# A minibinder against a SAM-dependent methyltransferase

The target was an actinomycete SAM-dependent methyltransferase, or possibly one domain of it. Its site comprised the edge of a β-sheet, the largely nonpolar surface beside that edge, and the surrounding helices and loops.

Target sequence: MVRPGGLVVAATINRFAGLHDTMRSGAYFEPANRLATSACVADGILRPASEQNLFTTAYFHLPAEVPVEFAAAGLEPRGQYGLEGAAWLLGVEERLDDPEQRALVLAALRAAESEPSLLGVSGHLLTSGTR

Starting sequence of the 94-residue binder: GFEFSFPFFNFTFPLDGDDDVVDVEMSTGKDELVRIKAAAGDDSDDDKEKIEKIFQKILDKFEKEEEGDEDKKARKFLKFALQNILNIIKRLMS

Predicted complex (target, then binder):
């Protein structure tokens, strides 16, 4: 079936992804990093340590915010998909080297990719819409 | 400055527009946004290949900047996420 209108996709970073990343790496347990991470969780804005090292386009979205932005831009939102789901937090990186295990990880992610309770645990979220 | 271990990125890609420019921003390091611009023509038959080439350029750029075992793990998930984007787009366009 040919889709009506033009397809637009956007990849965004989930609101809690920085918290999850820093908990996993250990950076969260340094006080300055924890303060910066917590501020980003609270309002989505990643604040640079100095203006010269701006991470200026990094806004960490709650999943529900992205369809609102699509609608404000005149797009009809269609779907949302977790790109990593929970897997990036579960220590399965080496399984991605093996084609059979990678396929099993992909199948699990596809089964859960649009589950509302899991969208925000992914590192990234893909949102689709039409013109 | 503070750095994340995971390679975060964002983009918006109009797959069927007249717009010839797709901006991809990827920030995984201290001082750089990776910005990749590509033509997005109005010929729908080429769009899937253009997307694949853009994502391969992202992967190649990220590989050249890796230095350790944690970077290798992050790259595996970057490759995985980009492939998953392609799989999703193919379903949406079929």
């Amino acid at each position: 079936m040919v889709r009506p209108g033009g397809l637009v996709v956007a990849a965004t970073i989930n609101r809690f992804a920085g918290l999850h990343d820093t908990m996993r790496s250990g950076a969260y347990f340094e006080p300055a990093n924890r303060l910066a991470t917590s501020a980003c969780v609270a309002d989505g804005i990643l604040r640079p340590a100095s203006e010269q090292n701006l991470f200026t386009t990094a806004y960490f979205h709650l999943p529900a915010e992205v369809p609102v932005e699509f609608a404000a831009a005149g797009l009809e939102p269609r779907g949302q998909y977790g790109l990593e789901g929970a897997a990036w937090l579960l220590g399965v990186e080496e399984r991605l080297d093996d084609p059979e295990q990678r396929a099993l990880v992909l199948a699990a992610l596809r089964a859960a990719e649009s589950e509302p309770s899991l969208l925000g645990v992914s590192g990234h979220l893909l949102t689709s819409g039409t013109r | 400055g503070f750095e994340f271990s995971f390679p975060f990125f964002n983009f918006t890609f109009p797959l069927d527009g007249d717009d010839d420019v797709v901006d991809v921003e990827m920030s995984t390091g201290k001082d750089e946004l990776v910005r990749i611009k590509a033509a997005a023509g109005d010929d729908s038959d080429d769009d899937k290949e253009k997307i694949e080439k853009i994502f391969q350029k992202i992967l190649d750029k990220f590989e050249k900047e890796e230095e350790g075992d944690e970077d290798k793990k992050a790259r595996k998930f970057l490759k995985f996420a980009l492939q998953n984007i392609l799989n999703i787009i193919k379903r949406l366009m079929s």

The binder met this site with a phenylalanine-rich N-terminal loop, a first strand that paired with the target's sheet, and a second helix near its C-terminus. All structures and outcomes were computed, so every statement about binding reflects a prediction and not a measurement. Each variant was made from, and compared with, the best design up to that point, called the template.

## The paired strand and the second helix

T12V, in the binder's first strand, gave a predicted gain. Thr12 had rested against target Ala10, whereas valine only grazed target Val8, Val9 and Ala10, and binder Phe8 picked up a contact with target Gly18. These contacts did not clearly explain the gain. Valine keeps the β-branched shape that strands favor while replacing a hydroxyl with a methyl, which may have suited the nonpolar neighbors. This variant became the template.

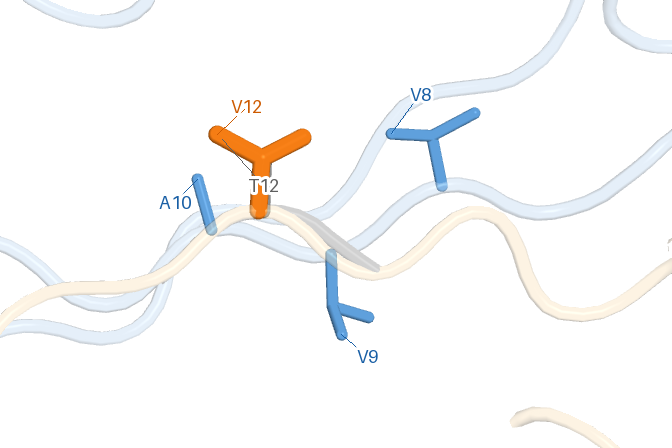
T12V is shown beside target Val8, Val9 and Ala10, with the old side chain in gray, the new one in orange and the target's residues in blue. Throughout, dashed lines are the polar contacts of just the one model drawn; the description keeps to bonds found in a majority of the models.

With F13L/R91E, predicted binding was reduced. In the strand, Leu13 kept the backbone hydrogen bond to target Val9 and also packed against that residue. In the helix, Arg91 had lain against the like-charged target Arg110 while forming a salt bridge with target Glu113; glutamate paired with Arg110 instead. Either the smaller strand residue or the lost link to Glu113 could have been responsible, and neither substitution was kept.

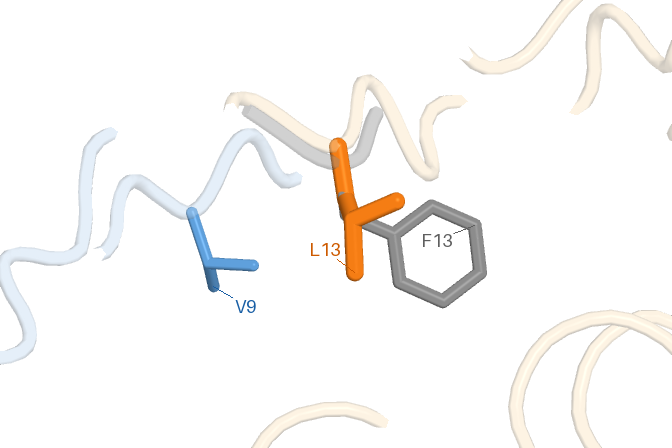
F13L is shown with target Val9.

K76R, in the second helix, was predicted to be neutral. Lys76 had formed salt bridges with target Glu94 and Asp97. Arginine retained the bridge to Asp97 and lay against target Glu93 and Glu94. Either positive side chain appeared to suit this acidic patch, and the template kept lysine.

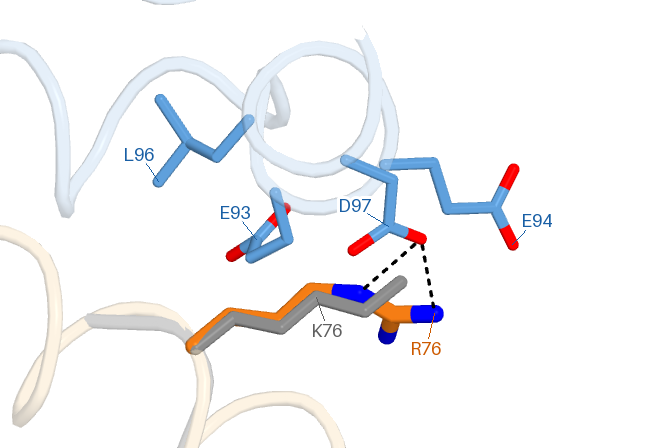
K76R is shown with target Glu93, Glu94, Leu96 and Asp97.

## Side-chain packing from the loop and helix

F8P/F77L was predicted to destabilize the complex and was set aside. In the binder's loop, Phe8 had been nestled among target Ile13, Ala17, Gly18, Asp21, Phe60 and Trp88, of which proline reached only Ile13. In the helix, Leu77 still met target Trp88 and Glu93 but lost the ring's contacts with Ala87, Val92 and Leu96. Reduced packing was a likely cause, although this pair alone could not show which position mattered.

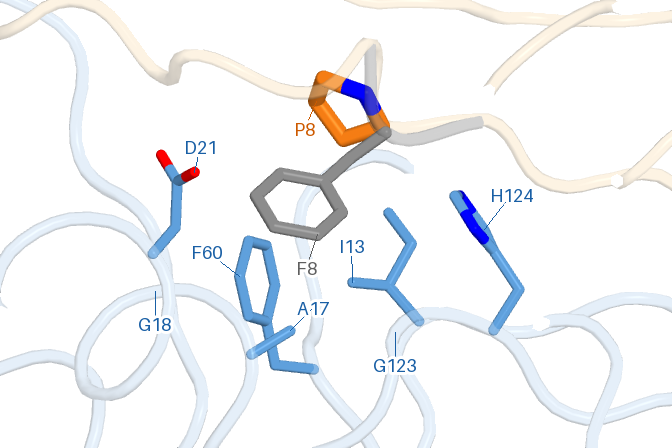
F8P is shown with target Ile13, Ala17, Gly18, Asp21, Phe60, Gly123 and His124.

F80L left predicted binding unchanged and was not adopted. From the second helix, leucine still reached target Leu96, Leu106 and Leu109, though it lost the phenylalanine's contacts with Arg102 and Val105. A smaller hydrophobic side chain was apparently enough for this cluster of leucines.

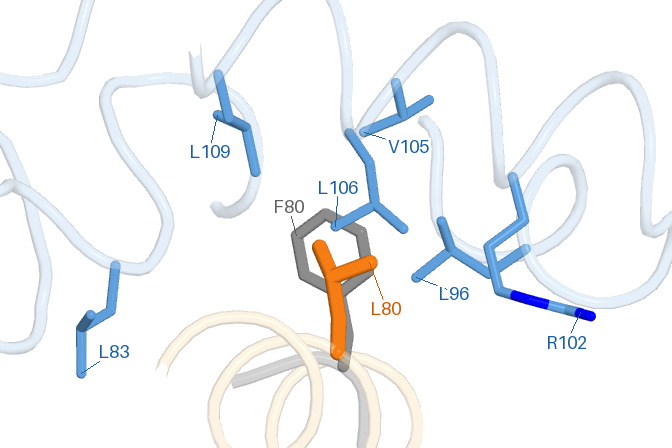
F80L is shown with target Leu83, Leu96, Arg102, Val105, Leu106 and Leu109.

Predicted affinity increased with P14A/N84T. Strand position 14 only brushed target Leu7 and Val8, as either proline or alanine. In the helix, Asn84 had hydrogen-bonded to the backbone of target Leu83, whereas threonine packed against that leucine. Contacts along the strand also shifted: binder Phe13 took over from Leu15 in packing against target Leu7, and binder Phe9 and Phe11 stopped packing against target Ala11. Removing proline may have relaxed the strand, or threonine's methyl may have suited Leu83, but the effects were not separated. Both substitutions joined T12V in the template.

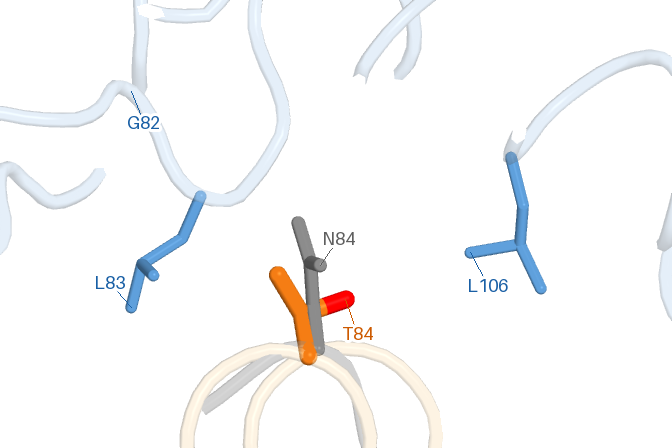
N84T is shown with target Gly82, Leu83 and Leu106.

## The first strand and its flanking loops

F6V/N10Q brought a predicted loss and was dropped. In the loop, Val6 preserved the backbone hydrogen bond to target Asp21 and the packing with Asp21 and Trp88, but fell short of Glu84 and His124, which the ring had reached. In the strand, Gln10 gave up asparagine's contact with target Thr57 and made only glancing contacts nearby. Either loss could have contributed.

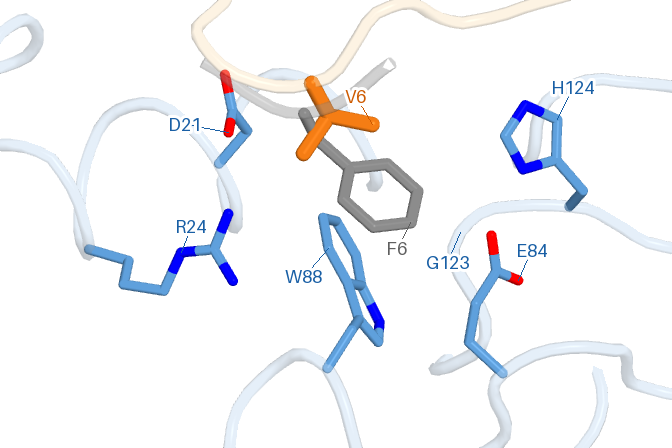
F6V is shown with target Asp21, Arg24, Glu84, Trp88, Gly123 and His124.

N10T made no appreciable difference to predicted affinity, so Asn10 stayed. Threonine, like asparagine, lay against target Thr57. A short polar side chain thus seemed adequate here, holding a contact that the longer glutamine had not.

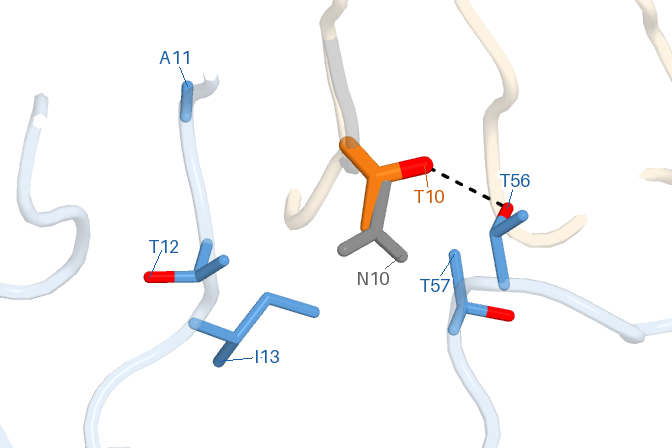
N10T is shown with target Ala11, Thr12, Ile13, Thr56 and Thr57.

The pair F11M/D31L was predicted to be deleterious and was not carried forward. Met11 maintained the backbone pairing with target Ala11. In the binder's third strand, Asp31 had lacked a steady partner, whereas leucine met target Thr56. Other packing appeared as well, although binder Phe13 ceded its contact with target Leu7 to binder Leu15. The contacts offered no clear explanation; the substitutions may have disturbed the binder's own fold.

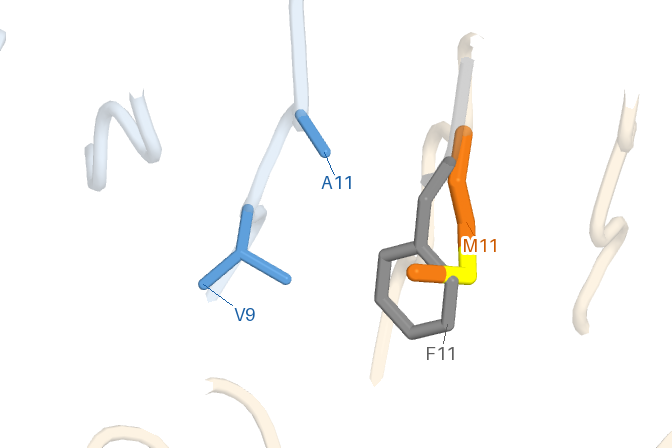
F11M is shown with target Val9 and Ala11.

For G17E, in the loop after the first strand, predicted binding was unchanged. Glycine had skimmed target Gly6, while glutamate rested against target Gly5. The new carboxylate formed no salt bridge, which may explain why the added side chain achieved little. The template retained glycine.

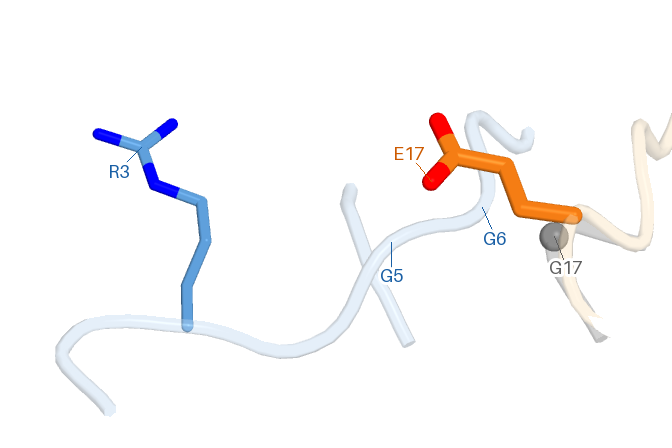
G17E is shown with target Arg3, Gly5 and Gly6.

## The helix along the target's sheet

G1N/T84V produced neither a predicted gain nor a loss, and the template stood. The binder's first residue went from having no steady contact to lightly touching target Ser50 and Gln52. Val84 packed against target Leu83 just as threonine had. Because the two side chains are so similar in shape, this suggested that the hydroxyl at position 84 was dispensable.

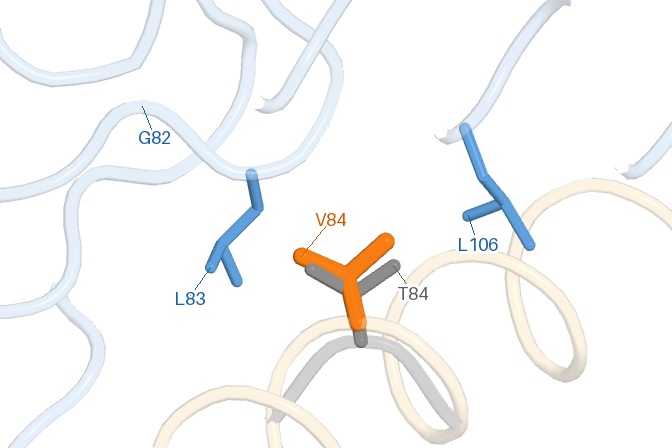
T84V is shown with target Gly82, Leu83 and Leu106.

I89W/R91S, near the end of the helix, caused a large predicted loss and was discarded. Ile89 had packed against target Val9; tryptophan reached both Val9 and Leu7, while binder Phe13 and Leu92 lost their hold on target Leu7. Ser91 gave up the salt bridge to target Glu113 and scarcely reached Arg110. The bulky indole may have crowded out its neighbors. However, both variants that removed Arg91 fared worse, so the missing salt bridge was also a plausible cause.

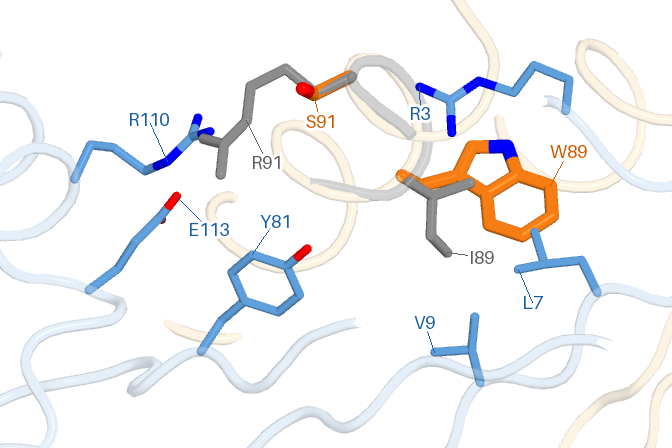
R91S and I89W are shown with target Arg3, Leu7, Val9, Tyr81, Arg110 and Glu113.

## Around the target's helices and loops

Predicted affinity decreased with F8I, and Phe8 was retained. Isoleucine held on to target Ile13 but lost the ring's contacts with Ala17, Gly18, Asp21 and Trp88. New hydrogen bonds, from binder Ser5 to target Asp21 and from the backbone of binder Pro7 to target His124, did not compensate. This single substitution suggested that hydrophobicity alone was insufficient and that the pocket needed the reach of a ring, in agreement with the earlier variant containing F8P.

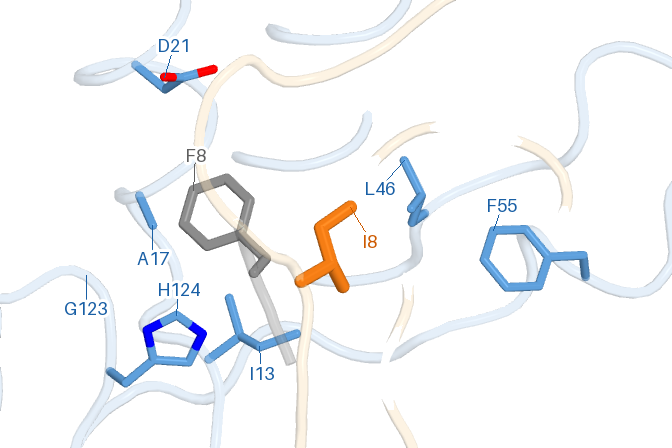
F8I is shown with target Ile13, Ala17, Asp21, Leu46, Phe55, Gly123 and His124.

G29P/F77Q was predicted to be neutral and was not taken up. Binder loop position 29 made only marginal contacts before and after. In the helix, Phe77 had packed against target Ala87, Trp88 and Glu93; glutamine kept only Glu93 but hydrogen-bonded to it. That polar interaction may have offset the lost packing. Unless proline masked a cost, position 77 did not require an aromatic ring.

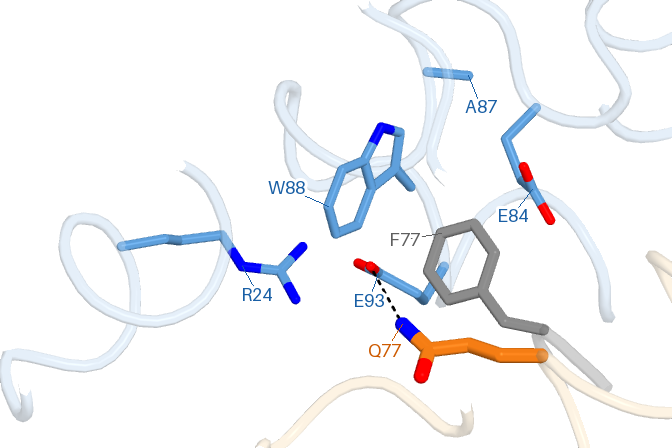
F77Q is shown with target Arg24, Glu84, Ala87, Trp88 and Glu93.

S27T, in the second strand, left the predicted stability of the complex about where it was. Serine had only grazed target Thr57, and threonine made no lasting contact. The position seemed peripheral to the interface, and serine stayed.

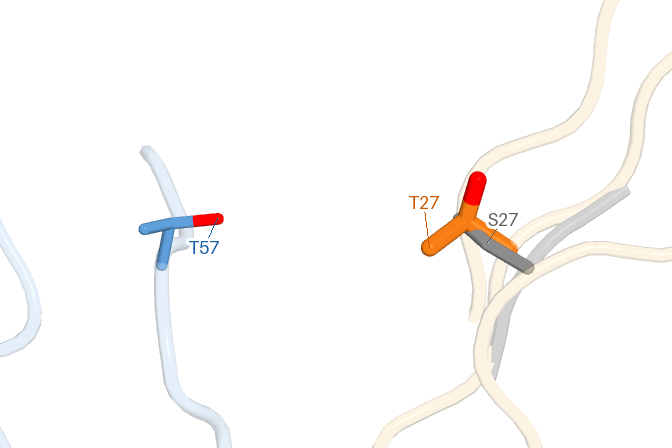
S27T is shown with target Thr57.

The loop substitution S5N had no evident effect on predicted binding and was not kept. Both serine and asparagine hydrogen-bonded to target Asp21 through their backbone, which probably explained why the side chain could be exchanged.

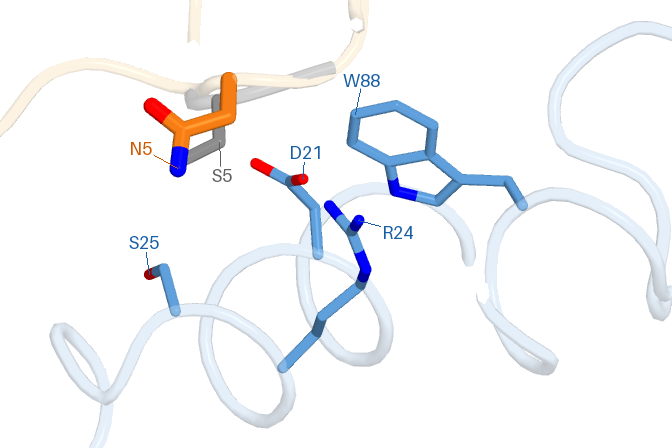
S5N is shown with target Asp21, Arg24, Ser25 and Trp88.

## The edge of the target's sheet

F13N was predicted to destabilize the complex greatly. Asparagine preserved the backbone hydrogen bond to target Val9 but lost the ring's packing against Leu7 and Val9. Renewed contacts of binder Leu15 with target Leu7 and of binder Phe11 with target Ala11 did not make up for it. Strand pairing alone therefore seemed insufficient: a small polar amide was probably a poor cover for these nonpolar side chains. Phe13 remained in the template.

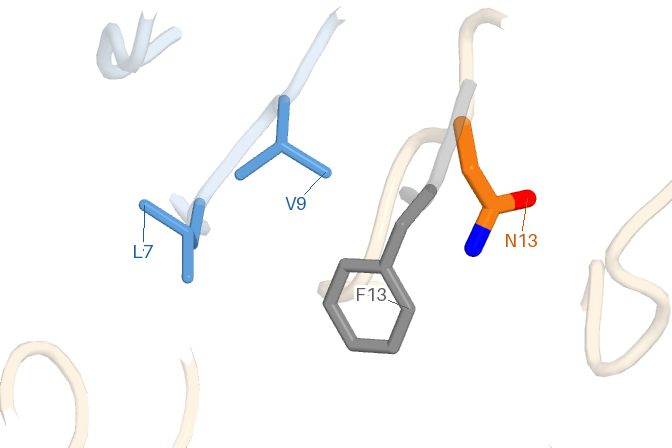
F13N is shown with target Leu7 and Val9.

## The interface as a whole

The best design carried T12V/P14A/N84T. It showed a large predicted gain over the starting binder, and its interface was modelled with confidence.

Final sequence: GFEFSFPFFNFVFALDGDDDVVDVEMSTGKDELVRIKAAAGDDSDDDKEKIEKIFQKILDKFEKEEEGDEDKKARKFLKFALQTILNIIKRLMS

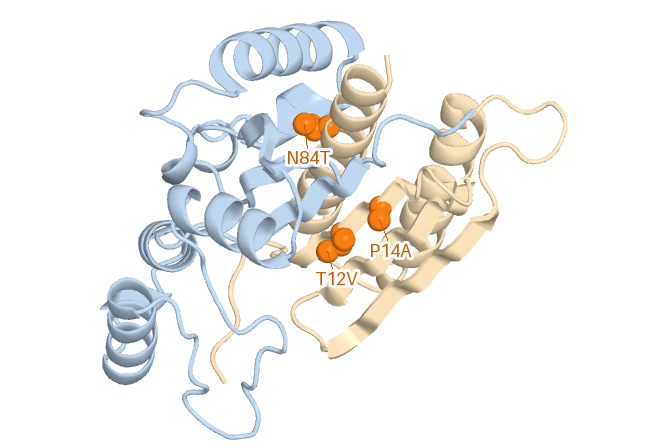
The whole final complex is shown with the target in pale blue, the binder in pale orange and the side chains that differ from the start as orange spheres.

The predictions favored a binder strand whose backbone at positions 11, 13 and 15 paired with target Ala11, Val9 and Leu7, with valine at position 12. The clearest side-chain preferences were for Phe13 over target Leu7 and Val9, and for Phe8 in the pocket lined by target Ile13, Ala17 and Trp88. Binder Phe6, Phe11, Ile89 and Arg91 also seemed worth preserving, though each was replaced only alongside another residue. Alanine at position 14 was favored together with a small β-branched residue at 84, facing target Leu83. Binder Phe2, Phe4, Ile85, Ile88 and Leu92 supplied further packing but were never varied.

There was more predicted latitude at binder position 76, which accepted lysine or arginine, at 80, which accepted phenylalanine or leucine, and apparently at 77, which accepted glutamine. The changes to avoid, according to the predictions, were a small polar residue at position 13, a smaller nonaromatic residue at 8, and added bulk at 89 combined with loss of the arginine that paired with target Glu113.